# Side-chain choices for a minibinder against a Thermotogota molybdopterin oxidoreductase

This site on a molybdopterin oxidoreductase from Thermotogota posed a mixed chemical problem. Strands exposed backbone groups that needed hydrogen-bond partners, an adjacent helical surface offered greasy side chains, and charges of both signs lay around them. A 69-residue helical minibinder had to accommodate all three.

Target sequence, possibly one domain of the enzyme: MNRIVCVQCPVGCKIKFELVDGKLTKIEGNKCPRGLDYLKDELADPKRIIPTSVRVIDGEYELVSVKTSKPISKKYIPQLMEILKKIKINAPVKVGDVVLKNFMNTNVDIIATRSVSKRDVPK

Starting binder: GEYEYEYYMGLFYRAKTKEEKAKVLDKIIEDMKKYKLYSEEVEKKLRELFDKGDYITSDILVYLVFVLN

Co-folded model of the target and the binder:
Amino acid sequence: MNRIVCVQCPVGCKIKFELVDGKLTKIEGNKCPRGLDYLKDELADPKRIIPTSVRVIDGEYELVSVKTSKPISKKYIPQLMEILKKIKINAPVKVGDVVLKNFMNTNVDIIATRSVSKRDVPK
Amino acid sequence: GEYEYEYYMGLFYRAKTKEEKAKVLDKIIEDMKKYKLYSEEVEKKLRELFDKGDYITSDILVYLVFVLN
């Protein structure tokens, strides 16, 4: 069911809506124009989990897969790329390790989604 | 879809040489054409990023192509 809670005022209106062929229809529950604007903004900028990779030092593989801990706007992708390509983490890496905490003060972390063992380096 | 993204990136992570990774990139681009997701601009960008060794940016770009397009 398509619902959001408007955070534009203290009332917290629960707004119900429907999408037909990608078009917004049947909007109910907003008590002021700000609720409709809020809904439009949320629909125009859907948030999602974004995966990528990060370089690993001394790992059996040179990259480890990562993802955002919570949905974020895809508008952050350029900043995500710039920050993460400068990060190198030491093996071993375990699933759930926090690679970057509080990305751009969003309260979203970047976390590893696979393990990477330390590689066997001959001396 | 997400399956394709995870499949290609799984191959890419397991490829231990740049030559092996290049073969994965070739397959990604070939399959972009097969799935009608191909753009010459995107291919140029992917190859540029790969040549620079910017695998973080190329990973996200593959995700955008196959999942978010």
């Amino acid at each position: 069911m398509n619902r959001i809670v408007c955070v534009q005022c203290p009332v917290g209106c629960k707004i119900k809506f429907e999408l037909v062929d990608g078009k917004l229809t049947k909007i109910e529950g907003n008590k002021c124009p700000r609720g409709l604007d809020y809904l439009k903004d949320e629909l125009a900028d859907p948030k999602r989990i974004i995966p990528t990779s990060v370089r690993v030092i001394d790992g059996e593989y040179e990259l480890v897969s990562v993802k955002t801990s919570k949905p974020i706007s895809k508008k952050y992708i350029p900043q995500l790329m710039e920050i993460l390509k400068k990060i190198k983490i030491n093996a071993p890496v375990k699933v759930g390790d926090v690679v970057l905490k509080n990305f751009m003060n969003t309260n979203v972390d970047i976390i590893a989604t696979r393990s990477v063992s330390k590689r066997d380096v001959p001396k | 879809g997400e399956y394709e993204y995870e499949y290609y990136m799984g191959l890419f992570y397991r490829a231990k040489t740049k030559e092996e990774k290049a073969k994965v990139l070739d397959k990604i681009i070939e399959d972009m054409k097969k799935y009608k997701l191909y753009s010459e601009e995107v291919e140029k960008k992917l190859r540029e990023l790969f040549d620079k060794g910017d695998y973080i940016t190329s990973d996200i770009l593959v995700y955008l192509v196959f999942v978010l397009n």

Nothing was measured in a laboratory, and every structure and outcome here was computed. Each design was compared with the parent sequence, the best one up to that point, and only improvements were carried forward. Substitutions always refer to the binder.

## 1. Leu68→Met

Leu68→Met was predicted to weaken binding. Near the end of the binder's fourth helix, leucine had rested against target Arg48. The longer methionine kept that contact and reached target Lys74, while binder Tyr13 picked up target Arg114. These added contacts did not explain the decline.

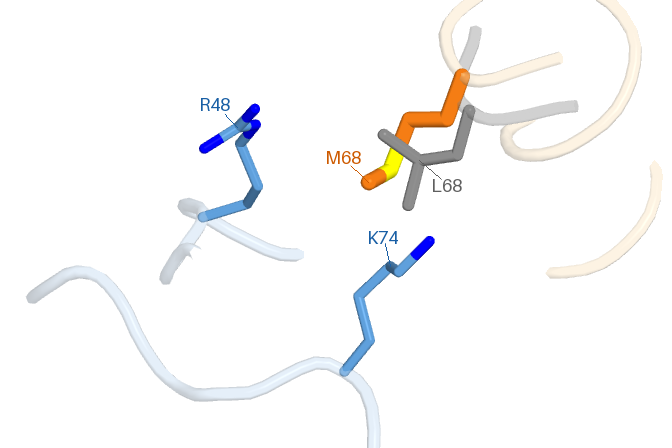
Leu68→Met beside target Arg48 and Lys74, with the old side chain gray, the new one orange and target residues blue. Each close-up shows one of several predicted models, with close polar atoms joined by dashes; the text goes by what most predictions agree on, which may be fewer bonds.

## 2. Ile56→Thr

Computed binding went up with Ile56→Thr, which became the parent sequence. Early in the fourth helix, isoleucine had made a backbone hydrogen bond to target Thr52 and leaned on target Leu84 and Lys85. Threonine preserved all this and added a hydrogen bond to the backbone of target Ser53. Its branched shape and hydroxyl probably suited this boundary between greasy helix and polar strand.

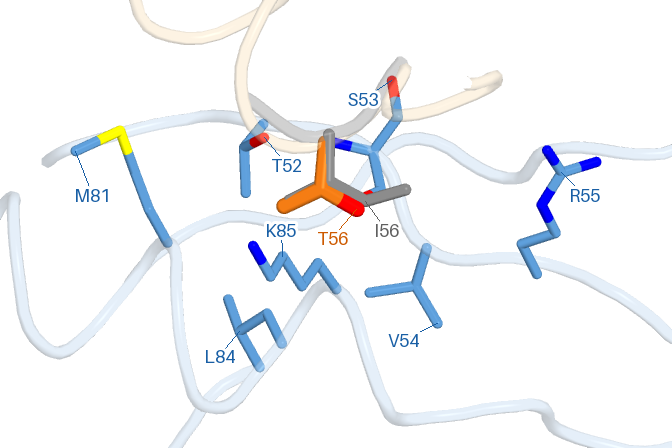
Ile56→Thr with target Thr52, Ser53, Met81, Leu84 and Lys85.

## 3. Leu68→Met

On the new parent sequence, Leu68→Met was predicted to be harmless, though no improvement. Leucine now touched both Arg48 and Lys74 of the target, and methionine simply did the same, so leucine stayed.

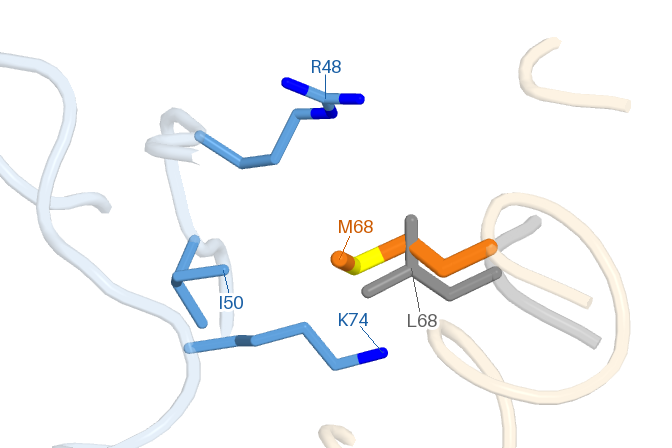
Leu68→Met near target Arg48, Ile50 and Lys74.

## 4. Tyr63→Thr

Tyr63→Thr made the binder far less likely to bind, by the model. The tyrosine, in the fourth helix, had lain against target Pro51, whereas the variant could not be placed reliably on the target. Aromatic rings stack well on proline, and threonine was probably too short to cover it.

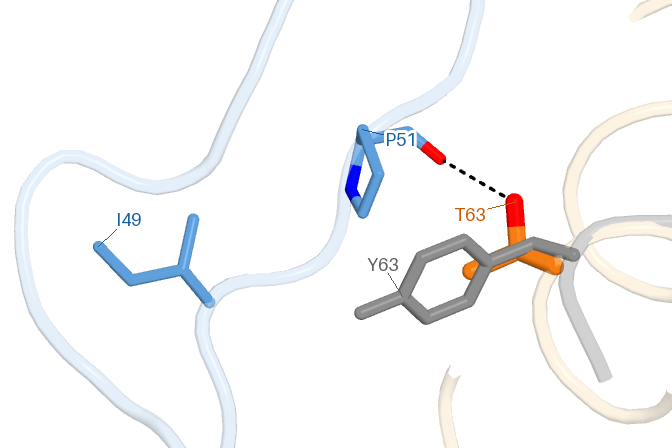
Tyr63→Thr beside target Ile49 and Pro51.

## 5. Asp54→Lys

With Asp54→Lys, computed binding went down sharply. From the loop before the fourth helix, aspartate had formed a salt bridge with target Lys85. No dependable complex emerged for the variant. Reversing the charge would have replaced that attraction with repulsion, a plausible contributor to the loss.

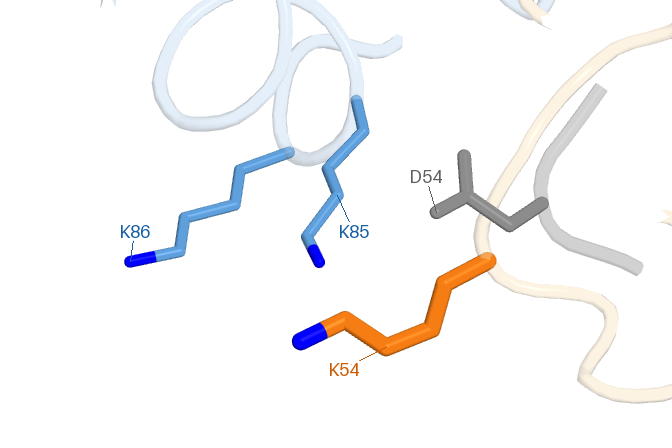
Asp54→Lys laid onto the earlier design's pose, with target Lys85 and Lys86.

## 6. Leu11→Lys + Tyr63→Phe

Leu11→Lys + Tyr63→Phe was predicted to strengthen binding, and both substitutions were kept. Position 11, in the first helix, had no consistent target contact before or after. Phenylalanine retained the ring against target Pro51 and also met target Arg48, although binder Asp59 lost its hydrogen bond to the backbone of target Ser53. The tyrosine hydroxyl appeared dispensable, but neither substitution could be credited alone.

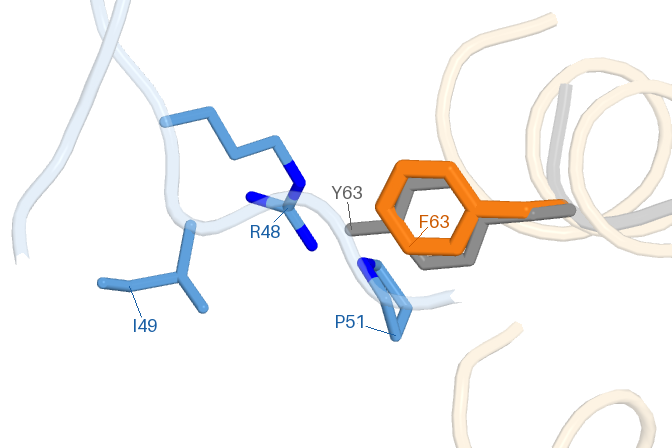
Tyr63→Phe with target Arg48, Ile49 and Pro51.

## 7. Tyr13→Gln + Val67→Ile

The pair Tyr13→Gln + Val67→Ile was predicted to be very harmful, leaving no credible binding arrangement. Tyr13, in the first helix, had spanned target Ser53, Leu63 and Ser65, while Val67, in the fourth, only grazed target Arg48. Losing the broad aromatic surface seemed the likelier cause, although the two effects were not separated.

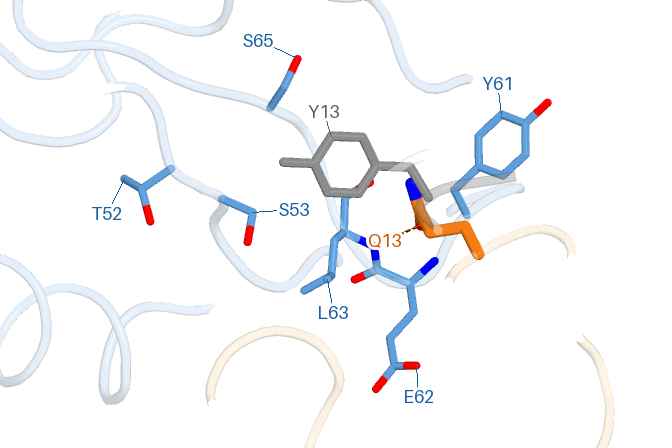
Tyr13→Gln among target Ser53, Tyr61, Leu63 and Ser65.

## 8. Lys16→Tyr

Lys16→Tyr sent computed binding steeply down. The lysine, in the loop after the first helix, had lain along target Tyr61, and the variant's position on the target became uncertain. A rigid ring may have fitted poorly where a flexible, positive chain could settle near the acidic target Glu60.

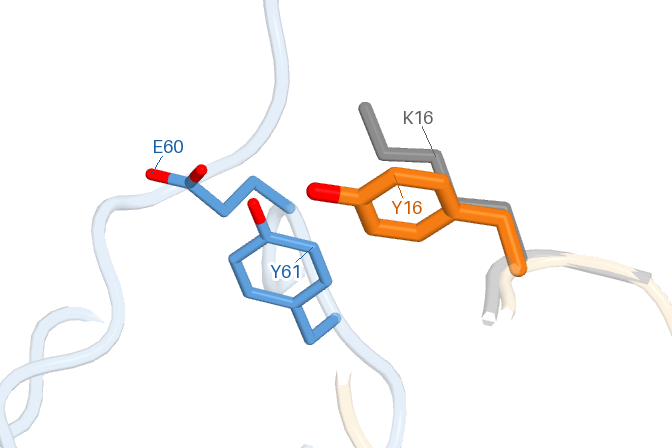
Lys16→Tyr laid onto the earlier design's pose, beside target Glu60 and Tyr61.

## 9. Ile60→Phe

Ile60→Phe was predicted to be helpful and entered the parent sequence. From the middle of the fourth helix, isoleucine had touched target Thr52, Ile77 and Met81. Phenylalanine exchanged Thr52 for Ile50, suggesting that its ring filled this hydrophobic hollow better. Binder Thr56 gained contact with target Thr52 and Met81, and binder Asp59 recovered its bond to the target Ser53 backbone. Meanwhile, binder Thr57 and Leu68 lost touch with target Met81 and Lys74, respectively.

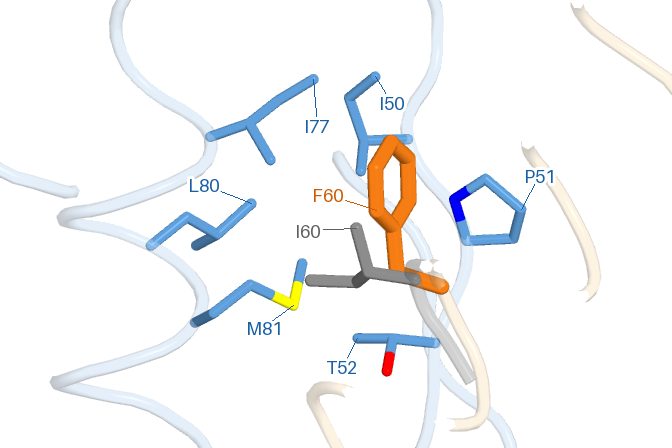
Ile60→Phe among target Ile50, Thr52, Ile77 and Met81.

## 10. Phe12→Tyr

Phe12→Tyr was predicted to weaken binding greatly. Both rings sat against target Leu63 from the first helix, so the contacts did not account for the difference. One possibility was that the added hydroxyl was costly in nonpolar surroundings.

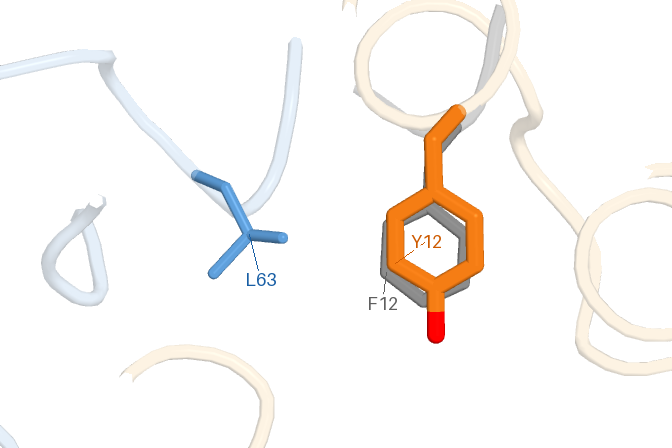
Phe12→Tyr against target Leu63.

## 11. Arg14→Tyr

After Arg14→Tyr, the design was much less likely to bind, by the model. The first-helix arginine had touched target Tyr61 while lying close to the similarly charged target Arg114. Tyrosine kept the contact and removed the apparent repulsion, which made the result hard to explain. Arginine may have interacted more favorably with the Tyr61 ring.

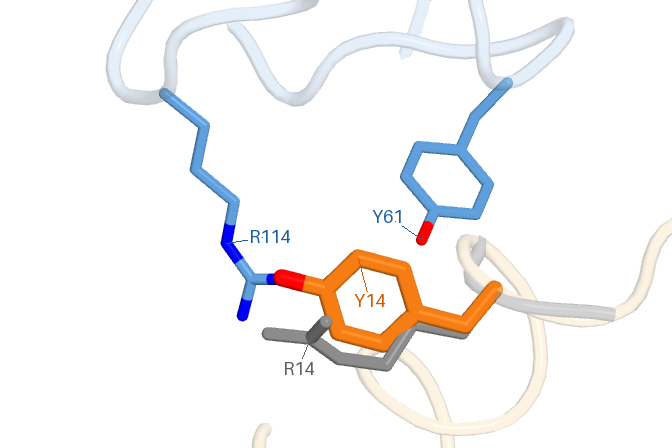
Arg14→Tyr with target Tyr61 and Arg114.

## 12. Asp59→Tyr

Computed binding went far down with Asp59→Tyr. In the fourth helix, aspartate had touched target Thr52 and hydrogen-bonded to both the side chain and backbone of target Ser53. Tyrosine touched both residues but made neither bond. Binder Tyr13 also left target Ser53 and Ser65 for Tyr61, Ser115 and Val116. The bulky ring apparently removed a polar anchor and displaced a neighbor.

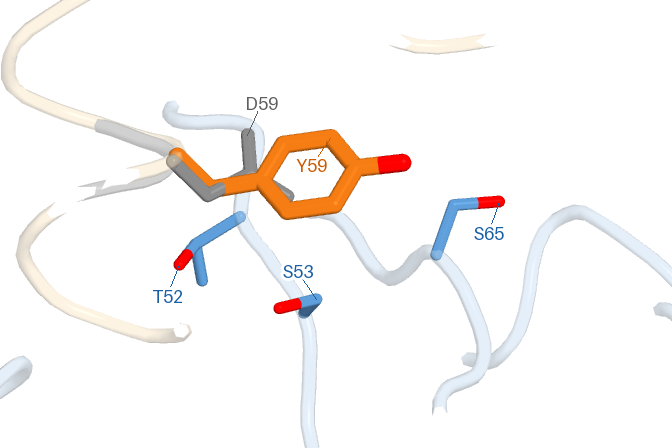
Asp59→Tyr with target Thr52, Ser53 and Ser65.

## 13. Leu68→Phe

Leu68→Phe was predicted to be strongly harmful. Leucine had rested on target Arg48, but phenylalanine found no steady partner. Farther away, binder Lys16 lost target Tyr61, and binder Asp54 no longer nestled against target Lys85. Those distant changes suggested that the ring had shifted how the whole binder sat.

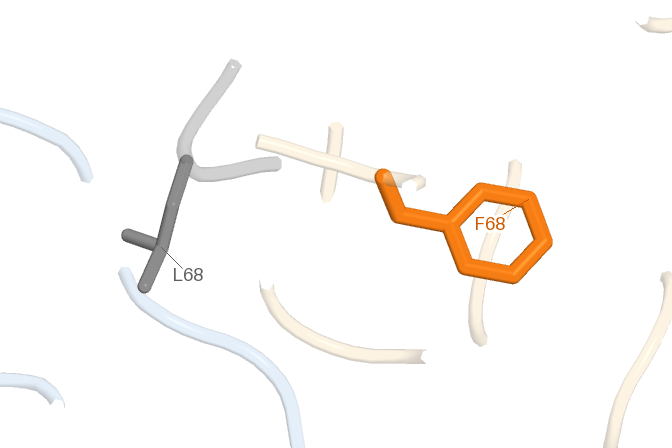
Leu68→Phe with the old binder laid onto the new pose and no target residue close enough to draw.

## 14. Lys16→Arg

Lys16→Arg left computed binding essentially unchanged, and lysine was retained. Arginine kept the contact with target Tyr61 and added a salt bridge to target Glu60. Either long, positive side chain seemed to suit this loop, and the extra ion pair may have been worth little in competition with water.

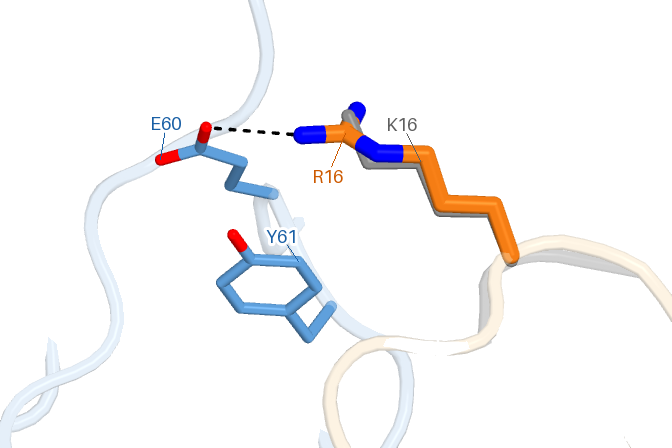
Lys16→Arg beside target Glu60 and Tyr61.

## 15. Asp54→Glu

Asp54→Glu was predicted to weaken binding severely. Aspartate had lain against target Lys85 and paired with its charge, but glutamate yielded no trustworthy complex despite being equally negative. Charge alone was therefore insufficient. The shorter side chain may have been needed for the salt bridge geometry or to support the start of the fourth helix.

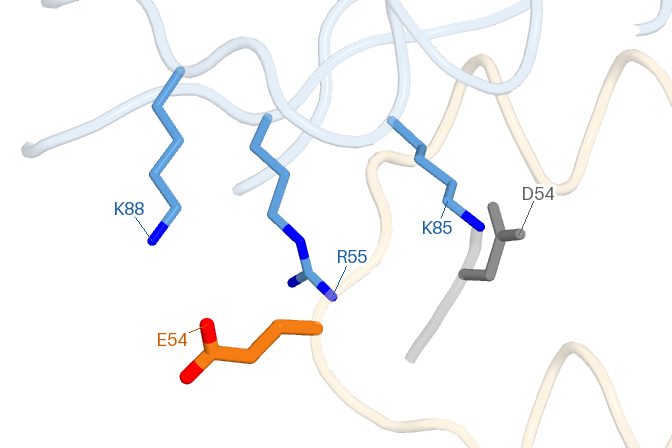
Asp54→Glu laid onto the earlier design's pose, with target Arg55, Lys85 and Lys88.

## 16. Phe60→Leu

Computed binding went down with Phe60→Leu. Leucine kept target Ile77 and Met81 and reached Thr52 and Leu80, but gave up Ile50. Binder Thr56 lost its side-on contacts with target Thr52 and Met81, while binder Thr57, Phe63 and Leu64 picked up others. As with isoleucine, a smaller aliphatic group seemed to fill the hollow less well than the ring.

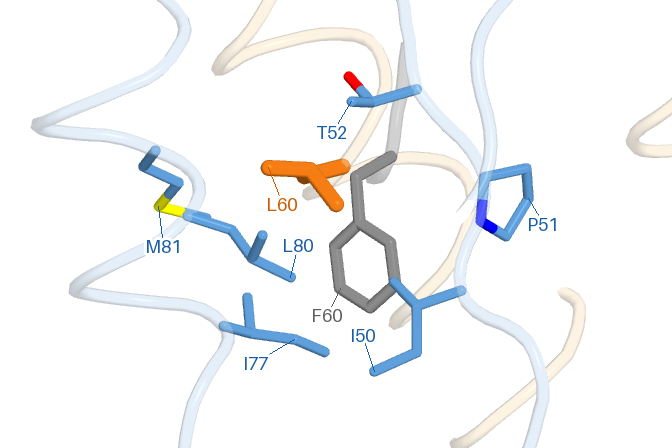
Phe60→Leu among target Ile50, Thr52, Ile77, Leu80 and Met81.

## 17. Asp54→Gln + Phe60→Ala

Asp54→Gln + Phe60→Ala made binding far less likely, by the model, and no convincing complex formed. Glutamine removed the charge that had paired with target Lys85, and alanine removed the ring lying against target Ile50, Ile77 and Met81. Earlier results at both positions made either a plausible cause, so the loss could not be assigned.

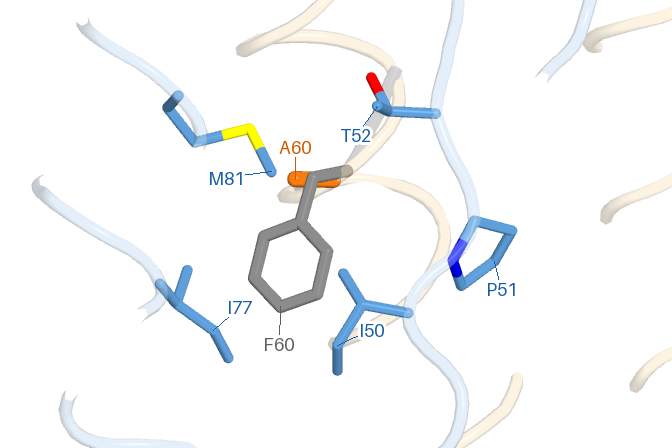
Phe60→Ala laid onto the earlier design's pose, with target Ile50, Thr52, Ile77 and Met81.

## The resulting binder

Design 9 was the best overall, carrying Leu11→Lys + Ile56→Thr + Ile60→Phe + Tyr63→Phe. It was predicted to bind far better than the starting binder, with a confidently modelled interface.

Final sequence: GEYEYEYYMGKFYRAKTKEEKAKVLDKIIEDMKKYKLYSEEVEKKLRELFDKGDYTTSDFLVFLVFVLN

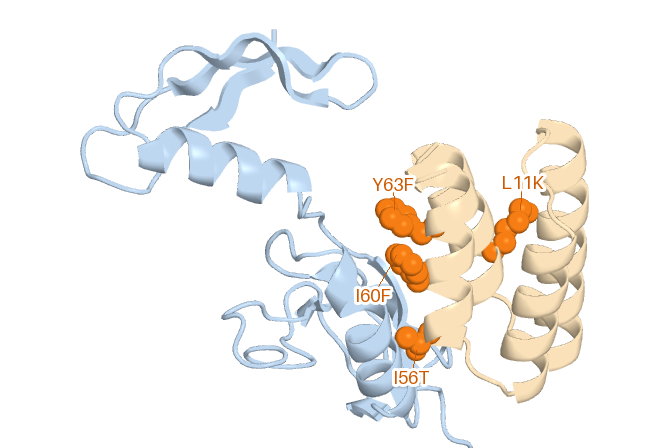
The final complex, with the target pale blue, the binder pale orange and side chains that differ from the start as orange spheres.

## What this target wants

The predictions favored a fourth helix that combined hydrophobic filling with compact polar groups. Binder position 60 did best with phenylalanine against target Ile50, Ile77 and Met81, and position 63 with an aromatic ring over target Pro51. Thr56 and Asp59 supplied hydrogen bonds to the target strand at Thr52 and Ser53, and position 54 favored aspartate specifically, opposite target Lys85.

Along the first helix and its loop, the predictions favored Phe12 against target Leu63, with Arg14 and either lysine or arginine at 16 against target Tyr61. Binder Tyr13 also seemed worth keeping, though it was never changed alone. Binder Tyr5, Lys21, Gly53 and Tyr55 made contacts but went untested.

The predictions argued against tyrosine at binder positions 12, 14, 16 and 59, phenylalanine at 68, threonine at 63, smaller aliphatic groups at 60, and lysine or even glutamate at 54. An extra contact or a relieved charge clash did not by itself improve computed binding.